# Substitutions in a helical minibinder against nuclear transport factor 2

The target is nuclear transport factor 2 from Agaricomycetes: MADEIAKQFVQYYYATFDQNRASLAPLYRPNSALTWEKDQFKGHEAIVEKLTSLPSGVVHQVSTLDAQPSNETVASILVMVTGALVIDDNQPMQFSQTFHLLPDGGSYYIFNDIFRLNLG

The starting design is a 71-residue minibinder: DELLRRVRAVLRRAREAARGFSDRDRRQLRFLENSLIRAVERGDEKRAIFFLEVAQDYIERVEERLRRRSQ

The two are predicted to dock like this:
């Protein structure tokens, strides 16, 4: 079920991001793309470099999660997350993040990843 | 120090840009400025770069919004 897969993925993704984000590397491929605010990164090496450049002490607090199939024949999933990003004792910053997950060998990888801080 | 030069430049740009901002946008910008300054005071380079870049992008985004409204 797309909803159950997305829920497990998002729980894993943010727990790993907040604890040891370098361990997210296996979720990205050479054909993966990340848009982080206005900047674009292509390929797992550039993407992981960007993620590890972000500050430590980050906590993602998920508010909403929506998921739906993105293809009628391929079991790909579009996931949309809204929530708050907390860095240490700073006030929370609202964020939105979209994942496009493609199946690969019995699991999923991130084909597209779009992150935006919702600052107004 | 290259980081400190970037920080000073962003803070100067923020003060100049804020003159045209609404109260809401000024409060958001002040939060980013204070977060940046705190990161610098703690010697937290990654956090300082994070808030520096977020502040730069925020200023650009607000200025573009204001230009579109004037058209």
């Amino acid at each position: 079920m797309a909803d159950e897969i997305a829920k497990q993925f998002v729980q894993y993704y943010y727990a790993t991001f907040d604890q040891n984000r370098a361990s997210l590397a296996p979720l990205y491929r050479p054909n993966s793309a990340l848009t982080w605010e206005k900047d674009q990164f292509k390929g797992h090496e550039a993407i992981v470099e960007k993620l590890t450049s972000l500050p430590s002490g980050v906590v993602h607090q998920v508010s909403t999660l929506d998921a739906q199939p993105s293809n009628e024949t391929v079991a790909s999933i579009l996931v949309m997350v809204t929530g708050a990003l907390v860095i240490d004792d700073n006030q929370p910053m609202q964020f939105s993040q979209t994942f496009h997950l493609l199946p690969d060998g019995g699991s999923y990888y991130i084909f597209n990843d779009i992150f935006r801080l919702n600052l107004g | 120090d290259e980081l400190l030069r970037r920080v000073r430049a962003v803070l100067r740009r923020a003060r100049e840009a804020a003159r045209g901002f609404s109260d809401r946008d000024r409060r958001q910008l002040r939060f980013l400025e204070n977060s940046l300054i705190r990161a610098v005071e703690r010697g937290d380079e990654k956090r300082a770069i994070f808030f520096l870049e977020v502040a730069q992008d925020y200023i650009e985004r607000v200025e573009e919004r204001l230009r579109r409204r004037s058209q």

The site combines hydrophobic target residues (Leu54, Pro55, Ile87, Met93, Leu117, Leu119) with a polar loop running from Asp88 to Gln91 and a charged patch of Glu37, Lys38 and Arg116. The binder meets it with its second and third helices. All structures and binding effects described here are predictions, and none has been measured.

## 1. Phe51Val

With Phe51Val in the third helix, predicted affinity decreases. The phenylalanine packs against the target's Ile87 and Met93, whereas valine makes no lasting contact, probably because it is too short. The binder's neighbouring Phe50 also loses Met93. The starting design stays ahead.

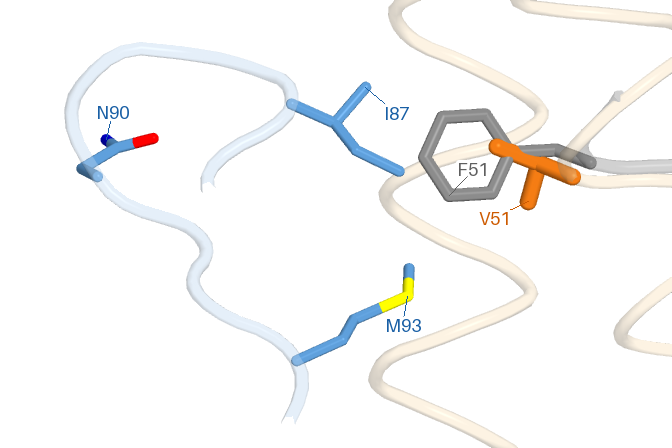
Phe51Val near target Ile87, Asn90 and Met93, with the old side chain gray, the new one orange and target residues blue, as in all close-ups. Only one of the repeated predictions is pictured each time, with dashes for its possible hydrogen bonds; the text counts only contacts that most of the models share.

## 2. Phe31Met

Phe31Met, in the second helix, gives a better predicted binder. Methionine keeps the packing against target Gln91 but gives up Met93. Elsewhere, the binder's Arg38 replaces Arg47 as the salt-bridge partner of target Asp88, while Arg47 and Arg61 gain hydrogen bonds to the target backbone and Gln28 loses one. A flexible side chain may let the helices settle more comfortably. This becomes the best design so far.

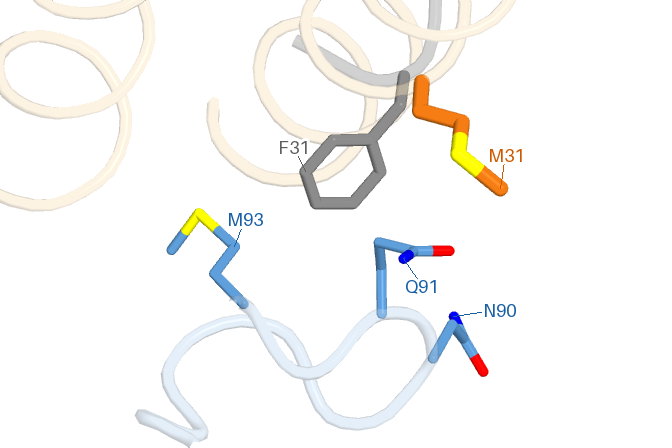
Phe31Met with target Asn90, Gln91 and Met93.

## 3. Gln28Met, Arg38Lys and Lys46Tyr

When Gln28Met, Arg38Lys and Lys46Tyr are combined, predicted affinity falls sharply. Met28 rests on target Leu119 as the glutamine does, and the salt bridge from position 38 moves from target Asp88 to Asp89. Tyr46 only grazes the target, losing lysine's hydrogen bond to the Thr52 backbone, and the binder's Phe51 comes away from Ile87. No single substitution can be blamed, and none is kept.

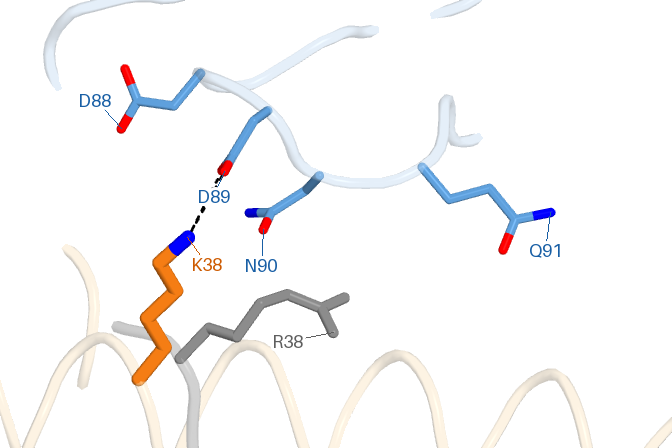
Arg38Lys beside target Asp88, Asp89, Asn90 and Gln91.

## 4. Tyr58Phe

Tyr58Phe, in the third helix, makes a poorer predicted binder. Both rings pack on target Leu119, so the local contact does not explain the difference. Elsewhere, the binder's Arg24 and Arg47 lose hydrogen bonds to the target backbone, and the salt bridges to Asp88 rearrange. The Phe31Met design remains the best so far.

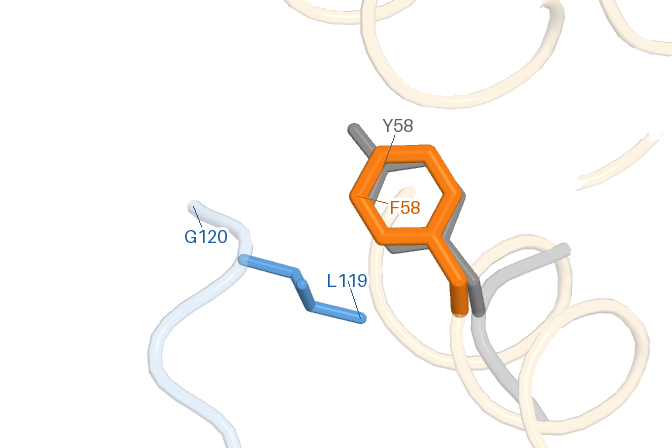
Tyr58Phe next to target Leu119 and Gly120.

## 5. Asp57Arg

Predicted affinity decreases steeply with Asp57Arg. The aspartate, on the third helix, lies against target Lys38, a complementary charge. Arginine instead packs on target Glu37 and forms a salt bridge with Asp39, while the binder's Arg24 and Gln28 lose their hold on Leu119. A long, positive side chain may suit the space beside Lys38 poorly despite its new partner, and it is dropped.

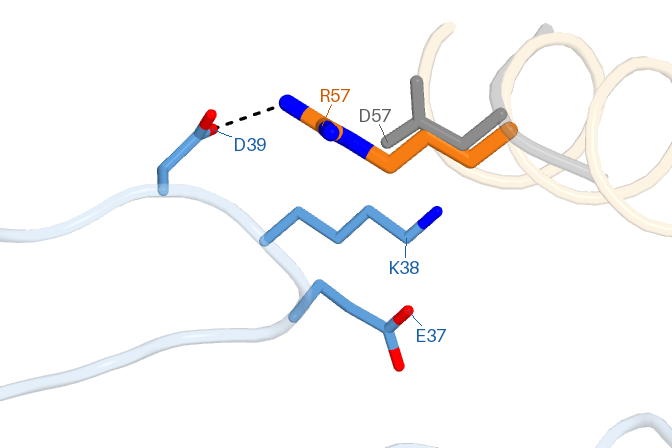
Asp57Arg among target Glu37, Lys38 and Asp39.

## 6. Leu32Val

The design carrying Leu32Val is a much poorer predicted binder. Leucine, in the second helix, only brushes target Leu119, and valine has no persistent contact. The binder's Phe50 also loses target Trp36. These changes seem small for such a drop; valine's β-branching may also disturb the helix or its packing within the binder. Leu32 stays.

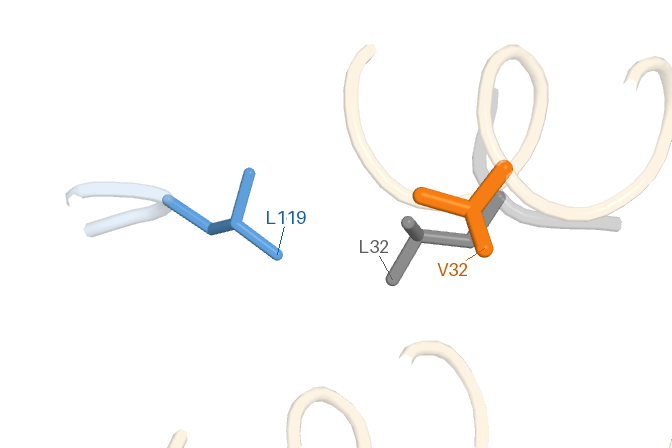
Leu32Val near target Leu119.

## 7. Ser35Thr

With Ser35Thr, also in the second helix, predicted affinity falls a long way. Serine sits against target Asp88 and hydrogen-bonds to it. Threonine retains a hydroxyl but loses that bond and merely skims Asn90, and the binder's Arg38 loses its bridge to Asp88. There may be too little room for an extra methyl group beside this loop, so serine remains.

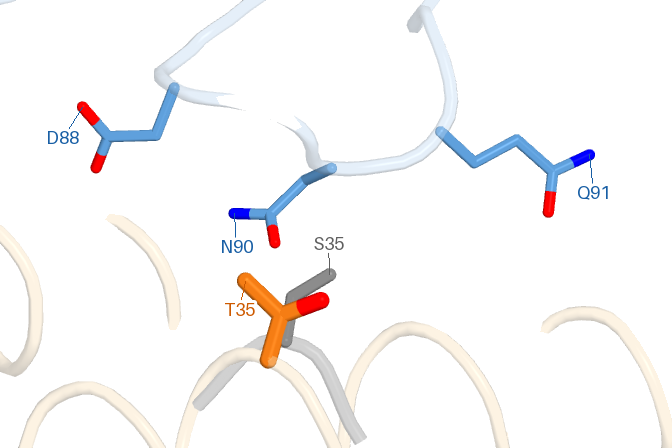
Ser35Thr facing target Asp88, Asn90 and Gln91.

## 8. Arg47Gln, Val54Thr and Tyr58Phe

Arg47Gln, Val54Thr and Tyr58Phe are made together in the third helix, and predicted affinity increases. Gln47 preserves the packing on target Pro55 and Ile87, but exchanges arginine's backbone hydrogen bonds for bonds to Asp88 and Asn90. The binder's Ser35 and Arg38 now also bond to Asn90, and Arg42 pairs with Asp89. Thr54 touches target Leu117 more lightly than valine, while Phe58 stays on Leu119.

The reorganized polar network is a plausible source of the gain, although no substitution can be credited individually. Tyr58Phe is unfavorable alone, so it is either offset here or acts differently in this company. All three join Met31 in the best design so far.

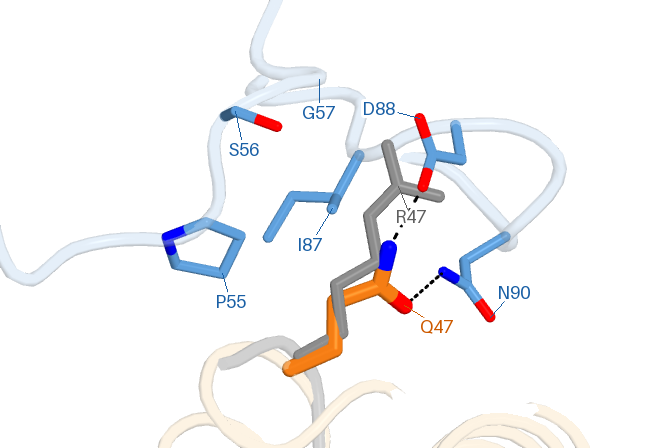
Arg47Gln with target Pro55, Ser56, Gly57, Ile87, Asp88 and Asn90.

## 9. Phe58Leu

Predicted affinity falls with Phe58Leu. Leucine fails to maintain the ring's contact with target Leu119, and the binder's Leu32, which packs there in design 8, lets go too. Hydrophobicity alone seems insufficient: the reach of an aromatic ring may help hold this cluster together. Phe58 is retained.

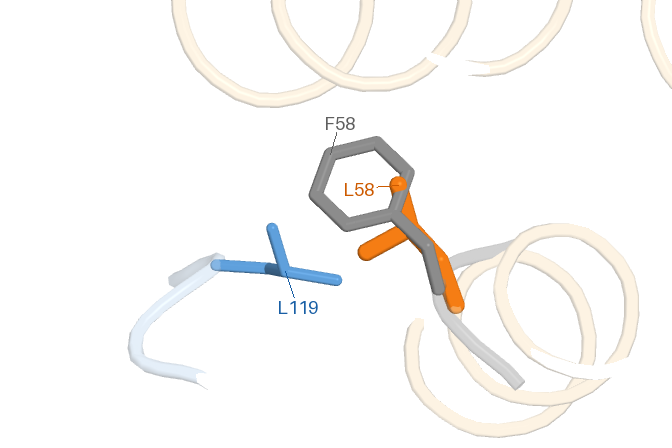
Phe58Leu beside target Leu119.

## 10. Ser35Ile, Phe50Ile and Asp57Pro

Combining Ser35Ile, Phe50Ile and Asp57Pro gives a far poorer predicted binder. It cannot be placed reliably on the target, so its contacts are unknown. In the best design so far, Ser35 bonds to target Asn90, Phe50 covers Leu54, Pro55, Ile87 and Met93, and Asp57 pairs with Lys38. Losing the hydroxyl, the ring or the charge could each matter, as could a proline within a helix. All three substitutions are discarded.

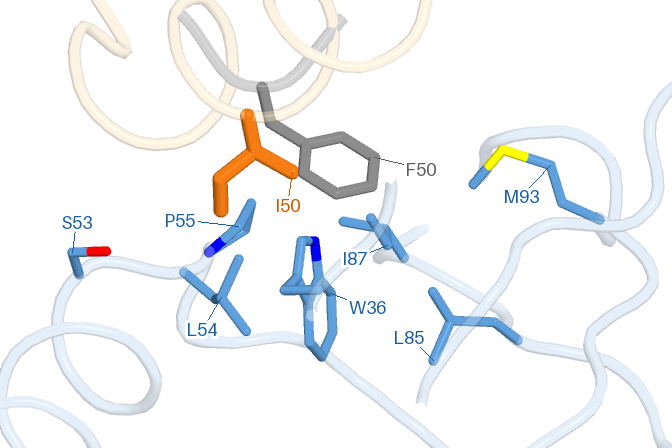
Phe50Ile, overlaid on the earlier design's pose, with target Trp36, Ser53, Leu54, Pro55, Leu85, Ile87 and Met93.

## 11. Gln28Trp, Leu32Met and Arg61Phe

With Gln28Trp, Leu32Met and Arg61Phe, predicted affinity decreases greatly. Trp28 and Met32 both pack on target Leu119, like the residues they replace. Phe61 finds no stable partner, giving up arginine's salt bridge to target Glu37 and its hydrogen bond to the Gly120 backbone. That loss may outweigh relief from the like charge of target Arg116, though the other substitutions could contribute. Design 8 stays ahead.

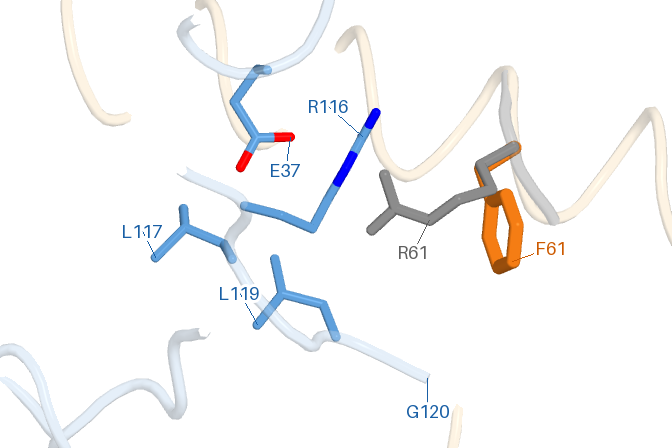
Arg61Phe near target Glu37, Arg116, Leu117, Leu119 and Gly120.

## 12. Asn34Asp

Asn34Asp leaves predicted affinity essentially unchanged. Neither side chain engages the target consistently from this second-helix position, which probably explains why the added charge matters little. The substitution is not carried forward.

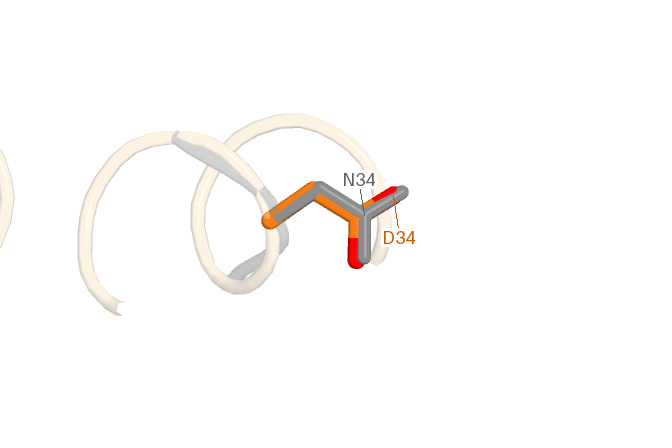
Asn34Asp, with no target residue close enough to be drawn.

## 13. Lys46Ser, Phe51Ile and Asp57Gln

Predicted affinity falls heavily when Lys46Ser, Phe51Ile and Asp57Gln are introduced, and no dependable bound arrangement emerges. Beforehand, Lys46 reaches target Thr52 and Ser53, Phe51 packs on Ile87, Asn90 and Met93, and Asp57 bridges to Lys38. Shortening the first two and neutralizing the third could weaken all these attachments. That fits designs 1 and 5 without isolating a cause, and the set is dropped.

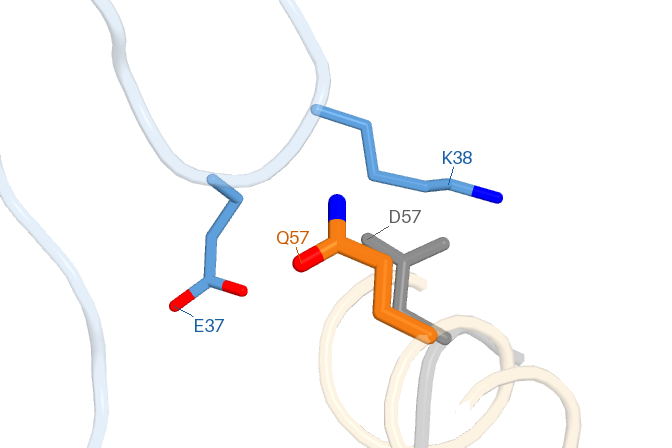
Asp57Gln beside target Glu37 and Lys38.

## 14. Arg65Val

After Arg65Val, late in the third helix, predicted affinity is about the same. Arginine makes only glancing contact with target Gly120 and valine has no regular partner, so there seems little to lose. Design 8 remains the best so far.

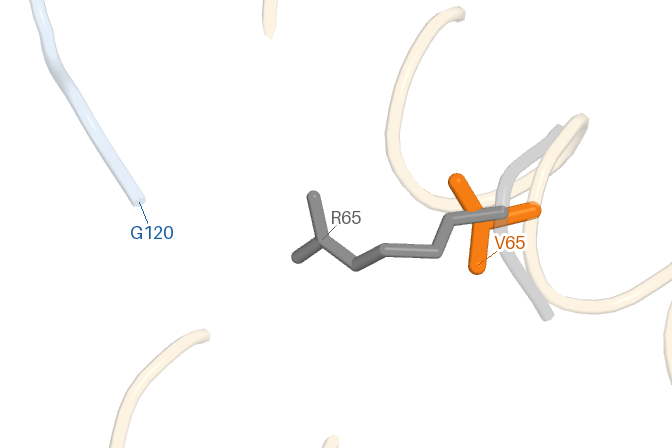
Arg65Val near target Gly120.

## 15. Arg38Gln, Asp44Pro and Phe51Tyr

The design with Arg38Gln, Asp44Pro and Phe51Tyr is a much poorer predicted binder. Pro44, in the loop between the helices, removes a negative charge near target Asp88. Tyr51 gains a hydrogen bond to target Asn90 and keeps Met93, but no longer packs on Ile87. Meanwhile, the bonds to Asn90 from binder positions 35, 38 and 47 all disappear. The new hydroxyl may displace those partners, or the other substitutions may unsettle them. None is retained.

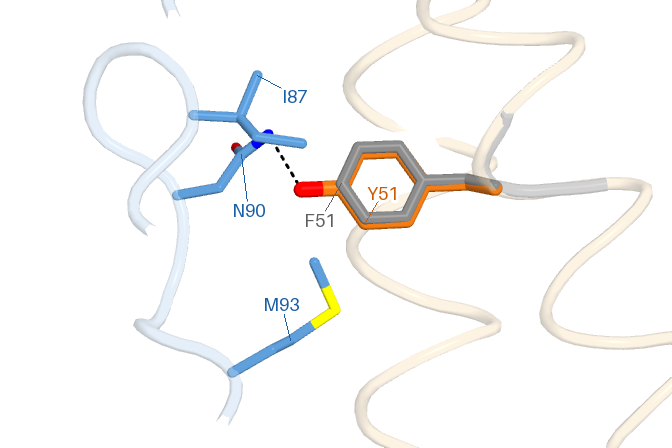
Phe51Tyr with target Ile87, Asn90 and Met93.

## 16. Lys46Phe, Phe58Met and Arg61Phe

Lys46Phe, Phe58Met and Arg61Phe together bring a large decrease in predicted affinity, and the binder's placement becomes too uncertain to assign contacts. They remove the groups that hydrogen-bond to the backbone of target Thr52 and Gly120, the charge that pairs with Glu37, and the ring on Leu119. Hydrophobic side chains probably cannot replace those polar interactions, but the effects cannot be separated. The set is discarded.

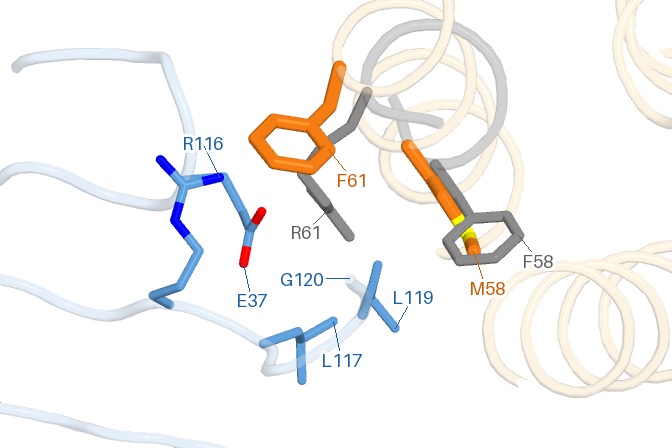
Arg61Phe and Phe58Met with target Glu37, Arg116, Leu117, Leu119 and Gly120.

## What the predictions favor against this target

Design 8 is the best overall, carrying Phe31Met, Arg47Gln, Val54Thr and Tyr58Phe. It is a far better predicted binder than the starting design, and its interface is modelled with confidence.

Its sequence is: DELLRRVRAVLRRAREAARGFSDRDRRQLRMLENSLIRAVERGDEKQAIFFLETAQDFIERVEERLRRRSQ

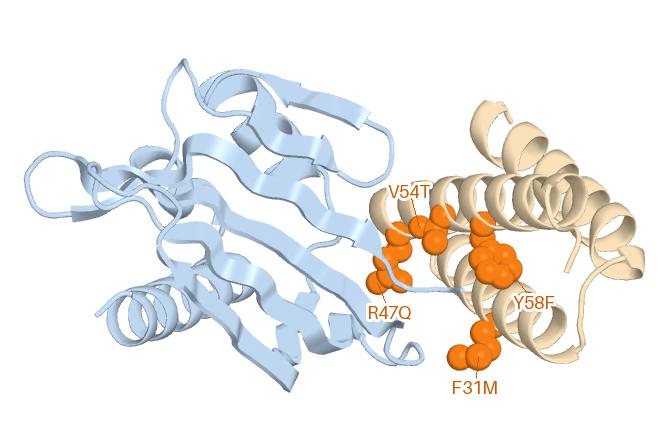
The final complex, with the target pale blue, the binder pale orange and side chains that differ from the start as orange spheres.

The predictions favor an aromatic core, with binder Phe50 and Phe51 covering the target's Leu54, Pro55, Ile87 and Met93. Around target Leu119, they favor a ring at binder position 58, supported by Leu32 and Gln28. At position 31, against target Gln91, methionine is preferred to phenylalanine.

The target's Asp88–Asn90 loop appears to want well-placed polar partners: a small serine at binder position 35, glutamine at 47 and arginines at 38 and 42. At the edges, the favored design uses Lys46 for the target's Thr52 backbone, Asp57 for Lys38, and Arg61 for Glu37 and Gly120. The evidence for positions 38, 46, 47, 50 and 61 comes from combined substitutions, and that for 42 from contacts alone, so these preferences are less certain.

The predictions argue against smaller aliphatic residues at binder positions 32, 51 and 58, β-branching at 35, a positive charge at 57, and combinations that trade the polar edges for hydrophobic side chains. Positions 34 and 65 tolerate the substitutions tried but offer no predicted gain.